Mutations in an antibody Fv modelled against amicyanin

Amicyanin is a small bacterial copper protein that transfers electrons. The site examined here is a patch of surface loops bearing acidic, aromatic and aliphatic side chains.

Target: MSISDFKFNPATLTVPVGTTVTWTNKDGEPHIIAAKDGSFHSPGMDTNATYSFTFTTAGSYDYICSIHPFMTGTVVVTK

Starting Fv: VH: QVQLQQSGADLVRPGASVKLSCTASGFSILKKDMHWVKQRPEQGLEWIGRILPVIGNIKYAPKFQDKATLTADTSSNTAYLQLSSLTSEDTAVYYCGRSHQIDSWGQGTTLTVSS VL: DIVMTQSQKLMSTSVGDRVSITCKASQIVYTSVAWYQQKPGQSPKPLIYLASNRHTGVPDRFTGSGSGTDFTLTINNVQSDDLADYFCLQSFLGTVTFGAGTKLELK

Predicted starting complex, target first:
């Protein structure tokens, strides 16, 4: 996944259980990936920083940039 | 080199409005958070708000929501702070700042509201 | 609103000392904290961003630490040029608030 132009690309990602998702920040501003349910939270991600999380439980995971909370995304984890 | 050049000191009467400017050089304001901050000697630093010009997203501190208006002109690379219905409480130094955690500050603009 | 509390308004020190300036957030802000130095009549100077990253040109005797609610700016081997006001900033969830500041002065 990429973070660019103050958006998560793609906005919704569907993956099977056990998938590791990697975000890369392509913006000139830092971002922080934060799940709304608290299940994952990145450190501060400067330009070109990466963050990875492995989804082990099926479900829908809404998340934001906690610096720019208008930025929203979803990971759908399927069995 | 990244620089923020602010408009000069201003003396205004109560009840008036004023528009302060902040012109950037060495970077484009288009894809940067642009902040405004008020500083008074005994009351410290108060965040007024932030504009992100590329999407027109603006956030105000609640205290300033009816006092301040943030705009930006990307063709002149300039951010603006308009303050309305001025009172003596608006007498302060006003700073513009760049980026998420304000990594560059303007030199400040002294506003004096005098009856 | 997230309140940033700097419990010490004034700290006295000597050249060569190690000083720790603290800042406490009223709620979890993770690492969304920055530190600034300000001298009279000057704009704030950025020191630390994202809790622990030094800005370019900041001496490595300045270190930031902490996450969550408790944050510390440490100045090792204090120099006379380090005598200034120091304040923290939080930027969590798109809002910004500042600490009231800590003045560092010579004994």
């Amino acid at each position: 996944m990429s973070i660019s132009d103050f958006k998560f690309n793609p906005a919704t990602l569907t993956v099977p259980v056990g998938t590791t998702v990697t975000w890369t920040n392509k913006d000139g501003e830092p971002h922080i990936i934060a799940a709304k349910d608290g299940s994952f939270h990145s450190p501060g991600m400067d330009t070109n920083a990466t963050y990875s999380f492995t989804f082990t439980t099926a479900g829908s995971y809404d998340y934001i940039c906690s610096i720019h909370p208008f930025m929203t995304g979803t990971v759908v984890v399927t069995k | 080199q990244v620089q923020l050049q602010q408009s000069g000191a201003d003396l205004v009467r109560p009840g008036a409005s004023v528009k302060l400017s902040c012109t950037a050089s060495g970077f484009s304001i288009l894809k940067k958070d642009m902040h405004w901050v008020k500083q008074r000697p005994e009351q410290g630093l108060e965040w007024i708000g932030r504009i992100l010009p590329v999407i027109g997203n603006i956030k105000y501190a609640p205290k300033f929501q009816d006092k301040a208006t943030l705009t930006a002109d990307t063709s002149s690379n300039t951010a603006y702070l308009q303050l309305s219905s001025l009172t003596s409480e608006d007498t302060a130094v006003y700073y513009c700042g760049r980026s998420h955690q304000i990594d560059s500050w303007g030199q400040g603009t002294t506003l004096t509201v005098s009856s | 609103d997230i309140v940033m509390t700097q419990s010490q308004k004034l700290m006295s020190t000597s050249v060569g000392d190690r000083v720790s300036i603290t800042c406490k957030a009223s709620q979890i802000v993770y690492t969304s904290v920055a530190w600034y130095q300000q001298k009279p009549g000057q704009s704030p100077k950025p020191l630390i961003y994202l809790a622990s990253n030094r800005h370019t040109g900041v001496p490595d005797r300045f270190t930031g630490s902490g996450s969550g609610t408790d944050f510390t700016l440490t100045i090792n081997n204090v120099q006379s040029d380090d005598l200034a006001d120091y304040f923290c900033l939080q930027s969590f969830l798109g809002t910004v608030t500042f600490g009231a500041g800590t003045k560092l002065e010579l004994k």

All structures and binding changes come from computation, with nothing measured in the laboratory. Numbering is sequential along each chain. Antibody residues are marked VH or VL, and unmarked contact partners belong to amicyanin. Each mutant derives from, and is compared with, the incumbent, the best design so far.

With VH valine 54 to isoleucine, VH serine 99 to glycine and VL threonine 31 to aspartate, predicted affinity improves. In CDR-H2, VH Ile54 keeps Phe6 and also reaches Asp5. In CDR-L1, VL Asp31 turns a marginal contact into a hydrogen bond with the Gly44 backbone, while VH Gly99 in CDR-H3 gives up a hydrogen bond to Glu29. Their contributions cannot be separated, and all three carry forward in the new incumbent.

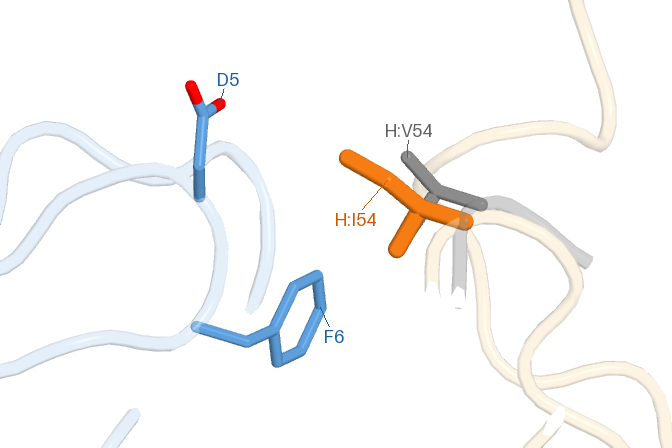
VH valine 54 to isoleucine beside Asp5 and Phe6, with the old side chain gray, the new one orange and target residues blue. In every panel, a dashed line is a polar contact in that particular model; the text counts only contacts that most of the models share.

VH asparagine 57 to aspartate is predicted to make no difference to binding. Both CDR-H2 side chains lie against Phe70, suggesting that their similar shape matters more than charge. The asparagine stays.

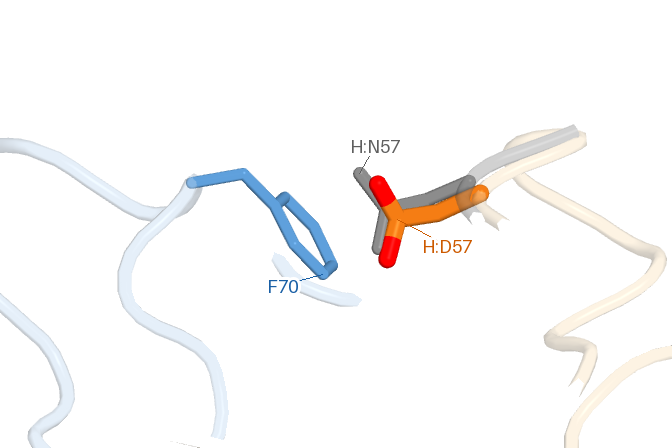
VH asparagine 57 to aspartate, with Phe70.

The next mutant combines VH asparagine 57 to methionine, VH glycine 99 to arginine and VL tyrosine 30 to alanine. It is predicted to bind more weakly than the incumbent. VH Met57 retains Phe70, and VH Arg99 gains a salt bridge with Asp46 and a hydrogen bond to the Gly28 backbone. However, VH Lys32 loses its own bond to Gly28, and VL Ala30 hardly reaches His41. These losses may outweigh the gains.

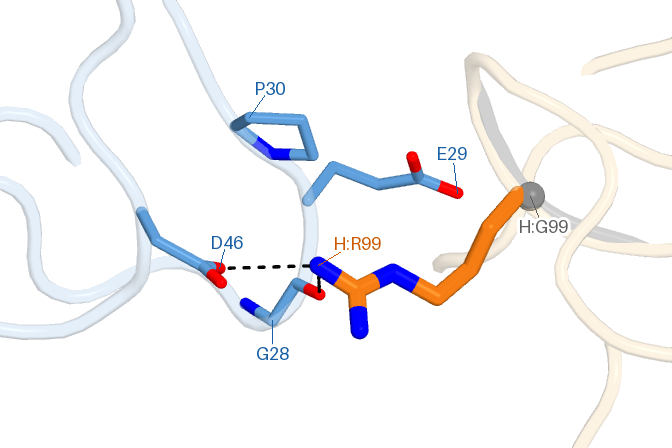
VH glycine 99 to arginine, with Gly28, Glu29, Pro30 and Asp46.

The VL serine 32 to phenylalanine mutant is expected to bind far worse. The CDR-L1 serine only grazes Ile32 and Ile67, whereas the ring presses against both and against Gly44. Despite the hydrophobic partners, the space may be too tight for it.

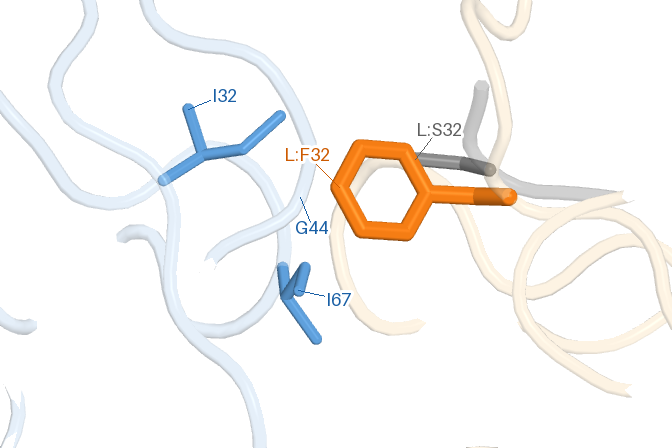
VL serine 32 to phenylalanine, with Ile32, Gly44 and Ile67.

The VH aspartate 33 to threonine form performs on a par with the incumbent in the model. This CDR-H1 residue keeps its backbone hydrogen bond to Glu29 and replaces a like-charge approach to that residue with a further hydrogen bond. Losing the bond to His68 may cancel the benefit, and the aspartate is retained.

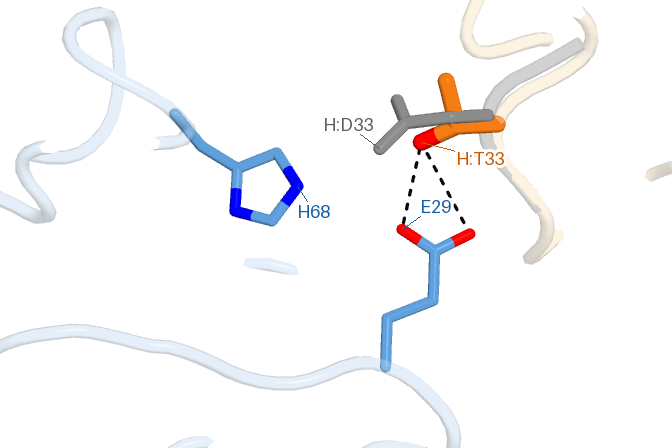
VH aspartate 33 to threonine, with Glu29 and His68.

After VL glycine 94 to leucine, computed affinity falls. The CDR-L3 backbone still bonds to Ile67, and the new side chain meets Pro69 and Phe70. These contacts do not explain the decline, although the loop may need glycine's flexibility.

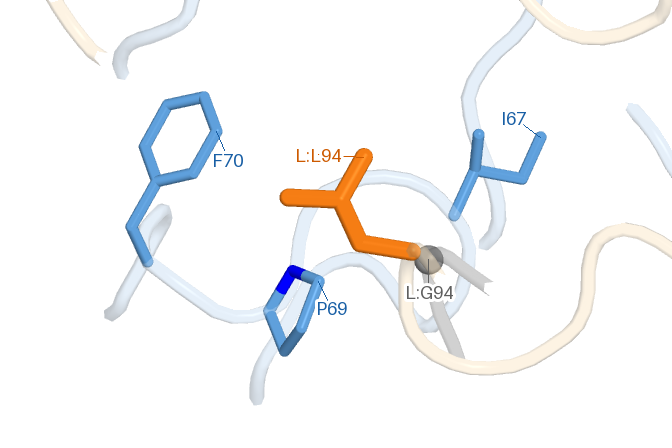
VL glycine 94 to leucine, with Ile67, Pro69 and Phe70.

Together, VL leucine 50 to glycine, VL phenylalanine 92 to proline and VL leucine 93 to glutamine leave predicted binding about the same. VL Gly50 in CDR-L2 relinquishes Pro30 and Gly44, and framework VL Tyr49 loses Asp46. In CDR-L3, the backbone hydrogen bond to Ser66 passes from position 93 to 92. The contacts do not show why so much loss is tolerated, and the mutations are not kept.

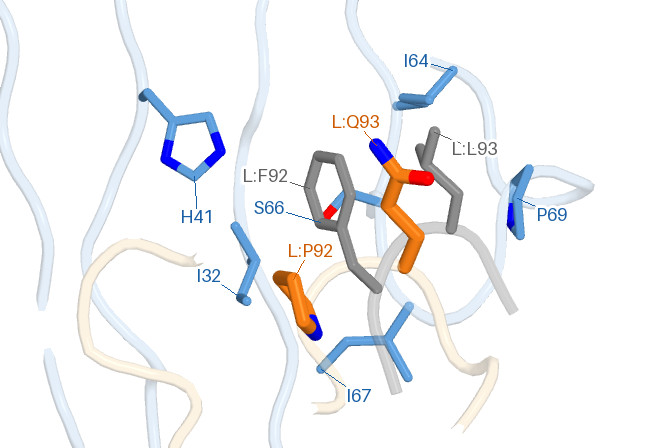
VL leucine 93 to glutamine and phenylalanine 92 to proline, with target residues including Ile32, His41, Ser66 and Ile67.

Another mutant carries VH leucine 52 to valine, VH glycine 99 to leucine and VL tyrosine 30 to lysine. It is expected to bind as strongly as the incumbent, which stays. VH Val52 in CDR-H2 still touches Phe6 and Phe70, VL Lys30 still lies against His41, and VH Leu99 finds no stable partner. Hydrogen bonds from VH Lys32 and VH His100 disappear, perhaps offset by new packing from VH Asp33 and VH Ile55.

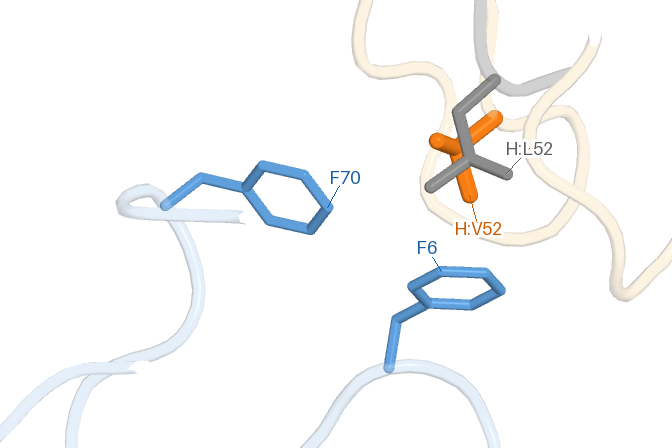
VH leucine 52 to valine, with Phe6 and Phe70.

The mutant with VH leucine 52 to aspartate, VL aspartate 31 to glutamate and VL serine 32 to alanine is computed to bind far worse. No reliable bound arrangement emerges, so its contacts are unknown. Placing a carboxylate against Phe6 and Phe70 is a plausible cause, but the VL mutations may contribute.

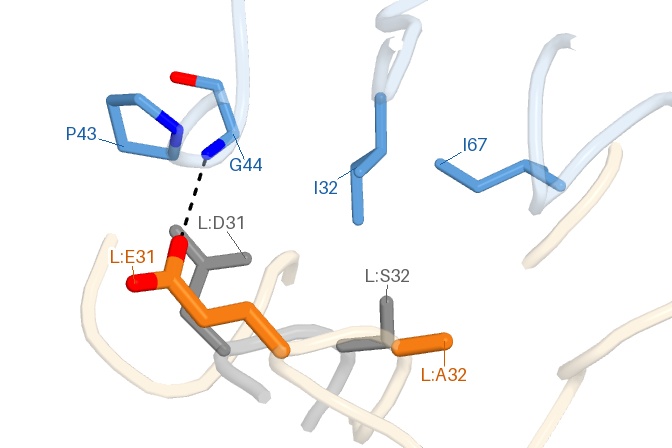
VL aspartate 31 to glutamate and serine 32 to alanine, with Ile32, Pro43, Gly44 and Ile67.

The form with VH aspartate 33 to arginine, VH isoleucine 55 to phenylalanine and VL phenylalanine 92 to leucine is predicted to perform far worse than the incumbent. Again the complex cannot be modelled with confidence. The original residues engage Glu29 and His68, Phe70, and Ser66, respectively. Arginine might seem suited to Glu29, but its effect is not isolated here.

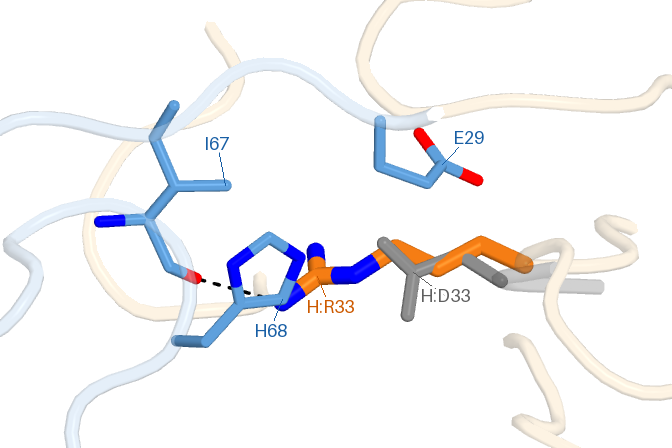
VH aspartate 33 to arginine, with Glu29, Ile67 and His68.

After VL leucine 93 to isoleucine, predicted affinity is reduced. The backbone bond and packing with Ser66 persist, and a contact with Pro69 appears. The contacts offer no explanation, though branching close to the backbone may strain CDR-L3.

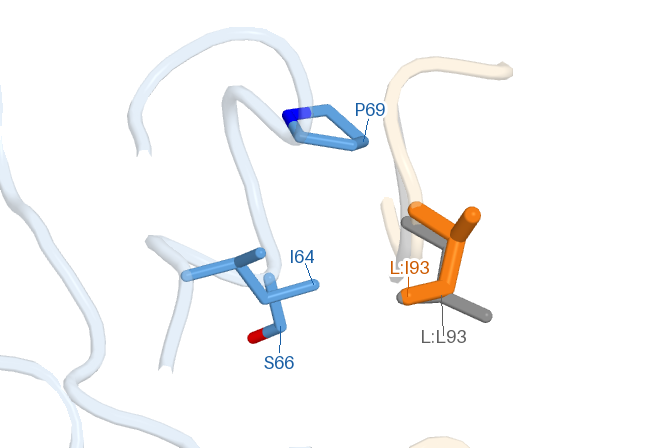
VL leucine 93 to isoleucine, with Ile64, Ser66 and Pro69.

VH aspartate 33 to glutamate is predicted to improve binding. The hydrogen bonds to Glu29 and His68 remain, as does the nearby like charge, while VL Leu50 loses Pro30. No new contact accounts for the gain, but the longer side chain may meet His68 at a better angle. This mutant becomes the incumbent.

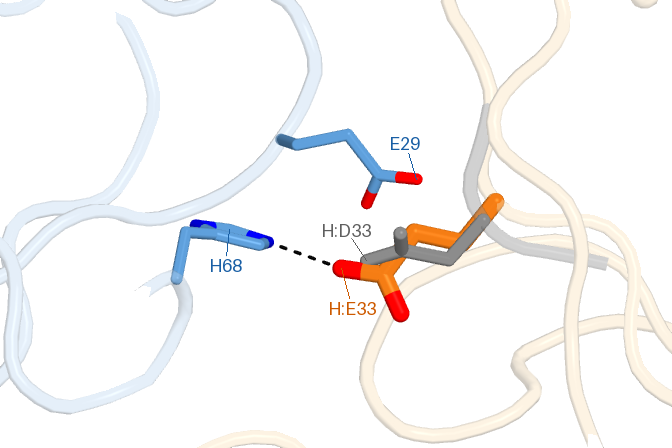
VH aspartate 33 to glutamate, with Glu29 and His68.

The VL tyrosine 30 to tryptophan mutant is computed to bind as strongly as the incumbent. Either ring rests on His41, so the larger surface apparently adds nothing, and the tyrosine remains.

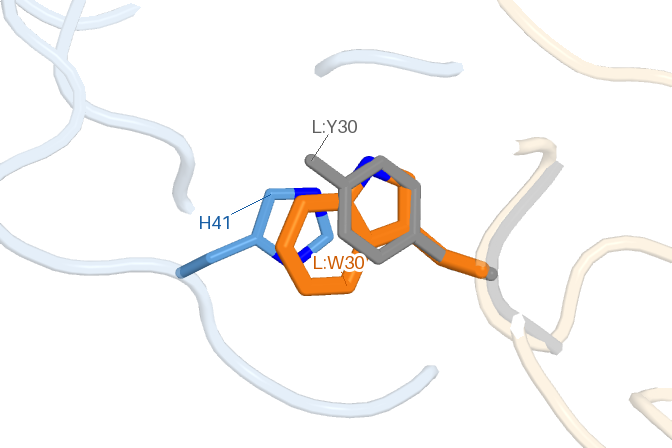
VL tyrosine 30 to tryptophan, with His41.

The VH lysine 31 to tryptophan mutant is expected to bind far worse. The CDR-H1 lysine forms a salt bridge with Asp5, whereas tryptophan merely lies against it, and VH Ile54 also loses Asp5. Removing the carboxylate's charged partner is the likely cause.

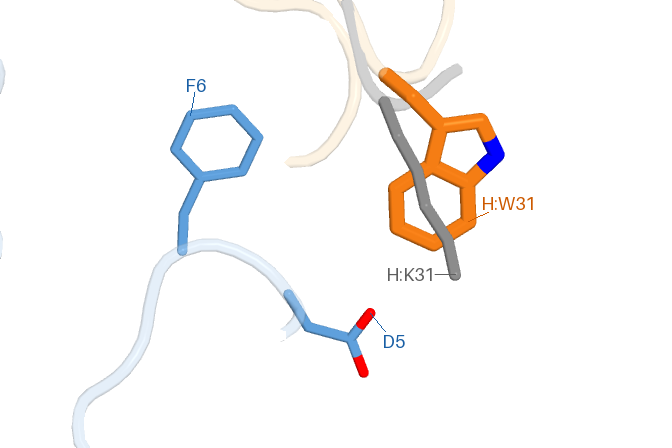
VH lysine 31 to tryptophan, with Asp5 and Phe6.

The VL phenylalanine 92 to tyrosine form performs better than the incumbent in the model. The ring keeps Ser66 and reaches Ile32, and the residue now hydrogen bonds to His41 and Ser66. These bonds, presumably made by the added hydroxyl, seem to outweigh the loss of VL Leu93 packing on Ser66 and of the VL Gly94 backbone bond to Ile67. The mutation is carried forward.

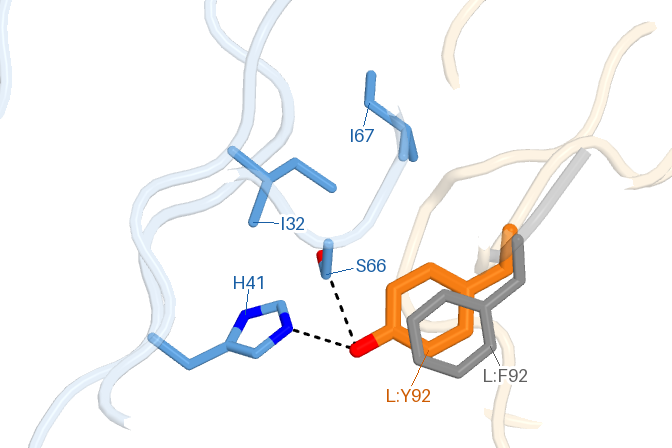
VL phenylalanine 92 to tyrosine, with Ile32, His41, Ser66 and Ile67.

After VH leucine 52 to tryptophan, predicted affinity drops sharply. The indole keeps Phe70 but trades Phe6 for His68. VH Ile54 also loses Phe6, VH Asn57 loses Phe70, and VH Glu33 loses its backbone bond to Glu29. Although VL Gly94 regains its bond to Ile67, the bulky ring appears to unsettle its VH neighbours.

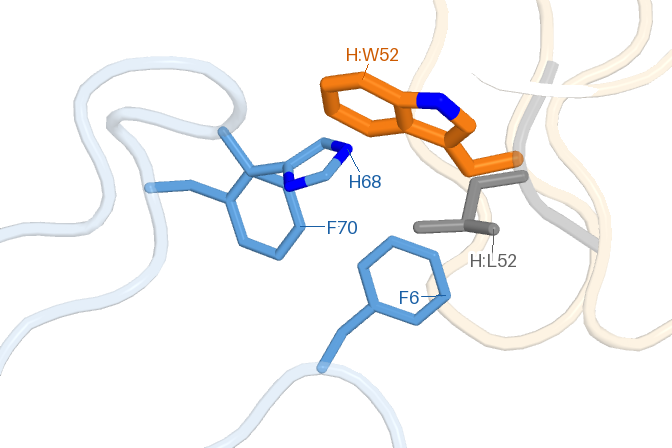
VH leucine 52 to tryptophan, with Phe6, His68 and Phe70.

VL leucine 50 to tyrosine is predicted to impair binding severely. The tyrosine adds Pro30 to the Gly44 contact, but VL Asp31 loses its packing on Pro43 and VL Tyr49 its hydrogen bond to Asp46. That bond also vanished without evident cost in the mutant containing VL Gly50, so crowding is the likelier explanation.

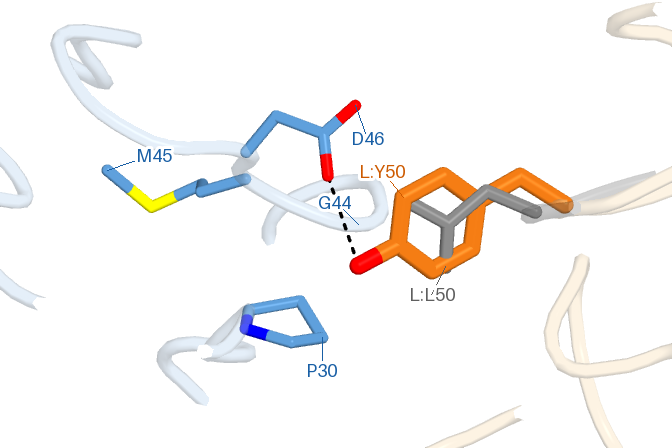
VL leucine 50 to tyrosine, with Pro30, Gly44, Met45 and Asp46.

The best design overall carries VH Glu33, Ile54 and Gly99 with VL Asp31 and Tyr92. Its interface is modelled with confidence, and it is predicted to bind far better than the starting Fv.

Final Fv: VH: QVQLQQSGADLVRPGASVKLSCTASGFSILKKEMHWVKQRPEQGLEWIGRILPIIGNIKYAPKFQDKATLTADTSSNTAYLQLSSLTSEDTAVYYCGRGHQIDSWGQGTTLTVSS VL: DIVMTQSQKLMSTSVGDRVSITCKASQIVYDSVAWYQQKPGQSPKPLIYLASNRHTGVPDRFTGSGSGTDFTLTINNVQSDDLADYFCLQSYLGTVTFGAGTKLELK

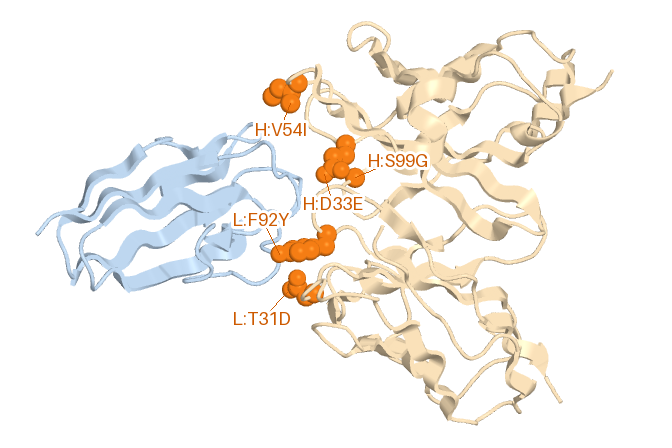
The final complex, with amicyanin pale blue, the Fv pale orange and side chains that differ from the start as orange spheres.

Against this site, the predictions favor a positive charge at VH 31 for Asp5, glutamate at VH 33 for His68, and tyrosine at VL 92 for His41 and Ser66. Aliphatic side chains at VH 52, 54 and 55 cover Phe6 and Phe70. VH Lys32 and VH His100 hold the Gly28 to Pro30 loop, and VL Asp31 bonds to Gly44, though none is tested alone. VH 57 accepts asparagine or aspartate, and VL 30 accepts tyrosine or tryptophan.

The predictions disfavor large aromatic residues at VH 31, VH 52, VL 32 and VL 50, as well as isoleucine at VL 93 and leucine at VL 94. Several of these add contacts yet lower predicted affinity, so the modelled interface appears to reward small refinements of length and hydrogen bonding more than added bulk.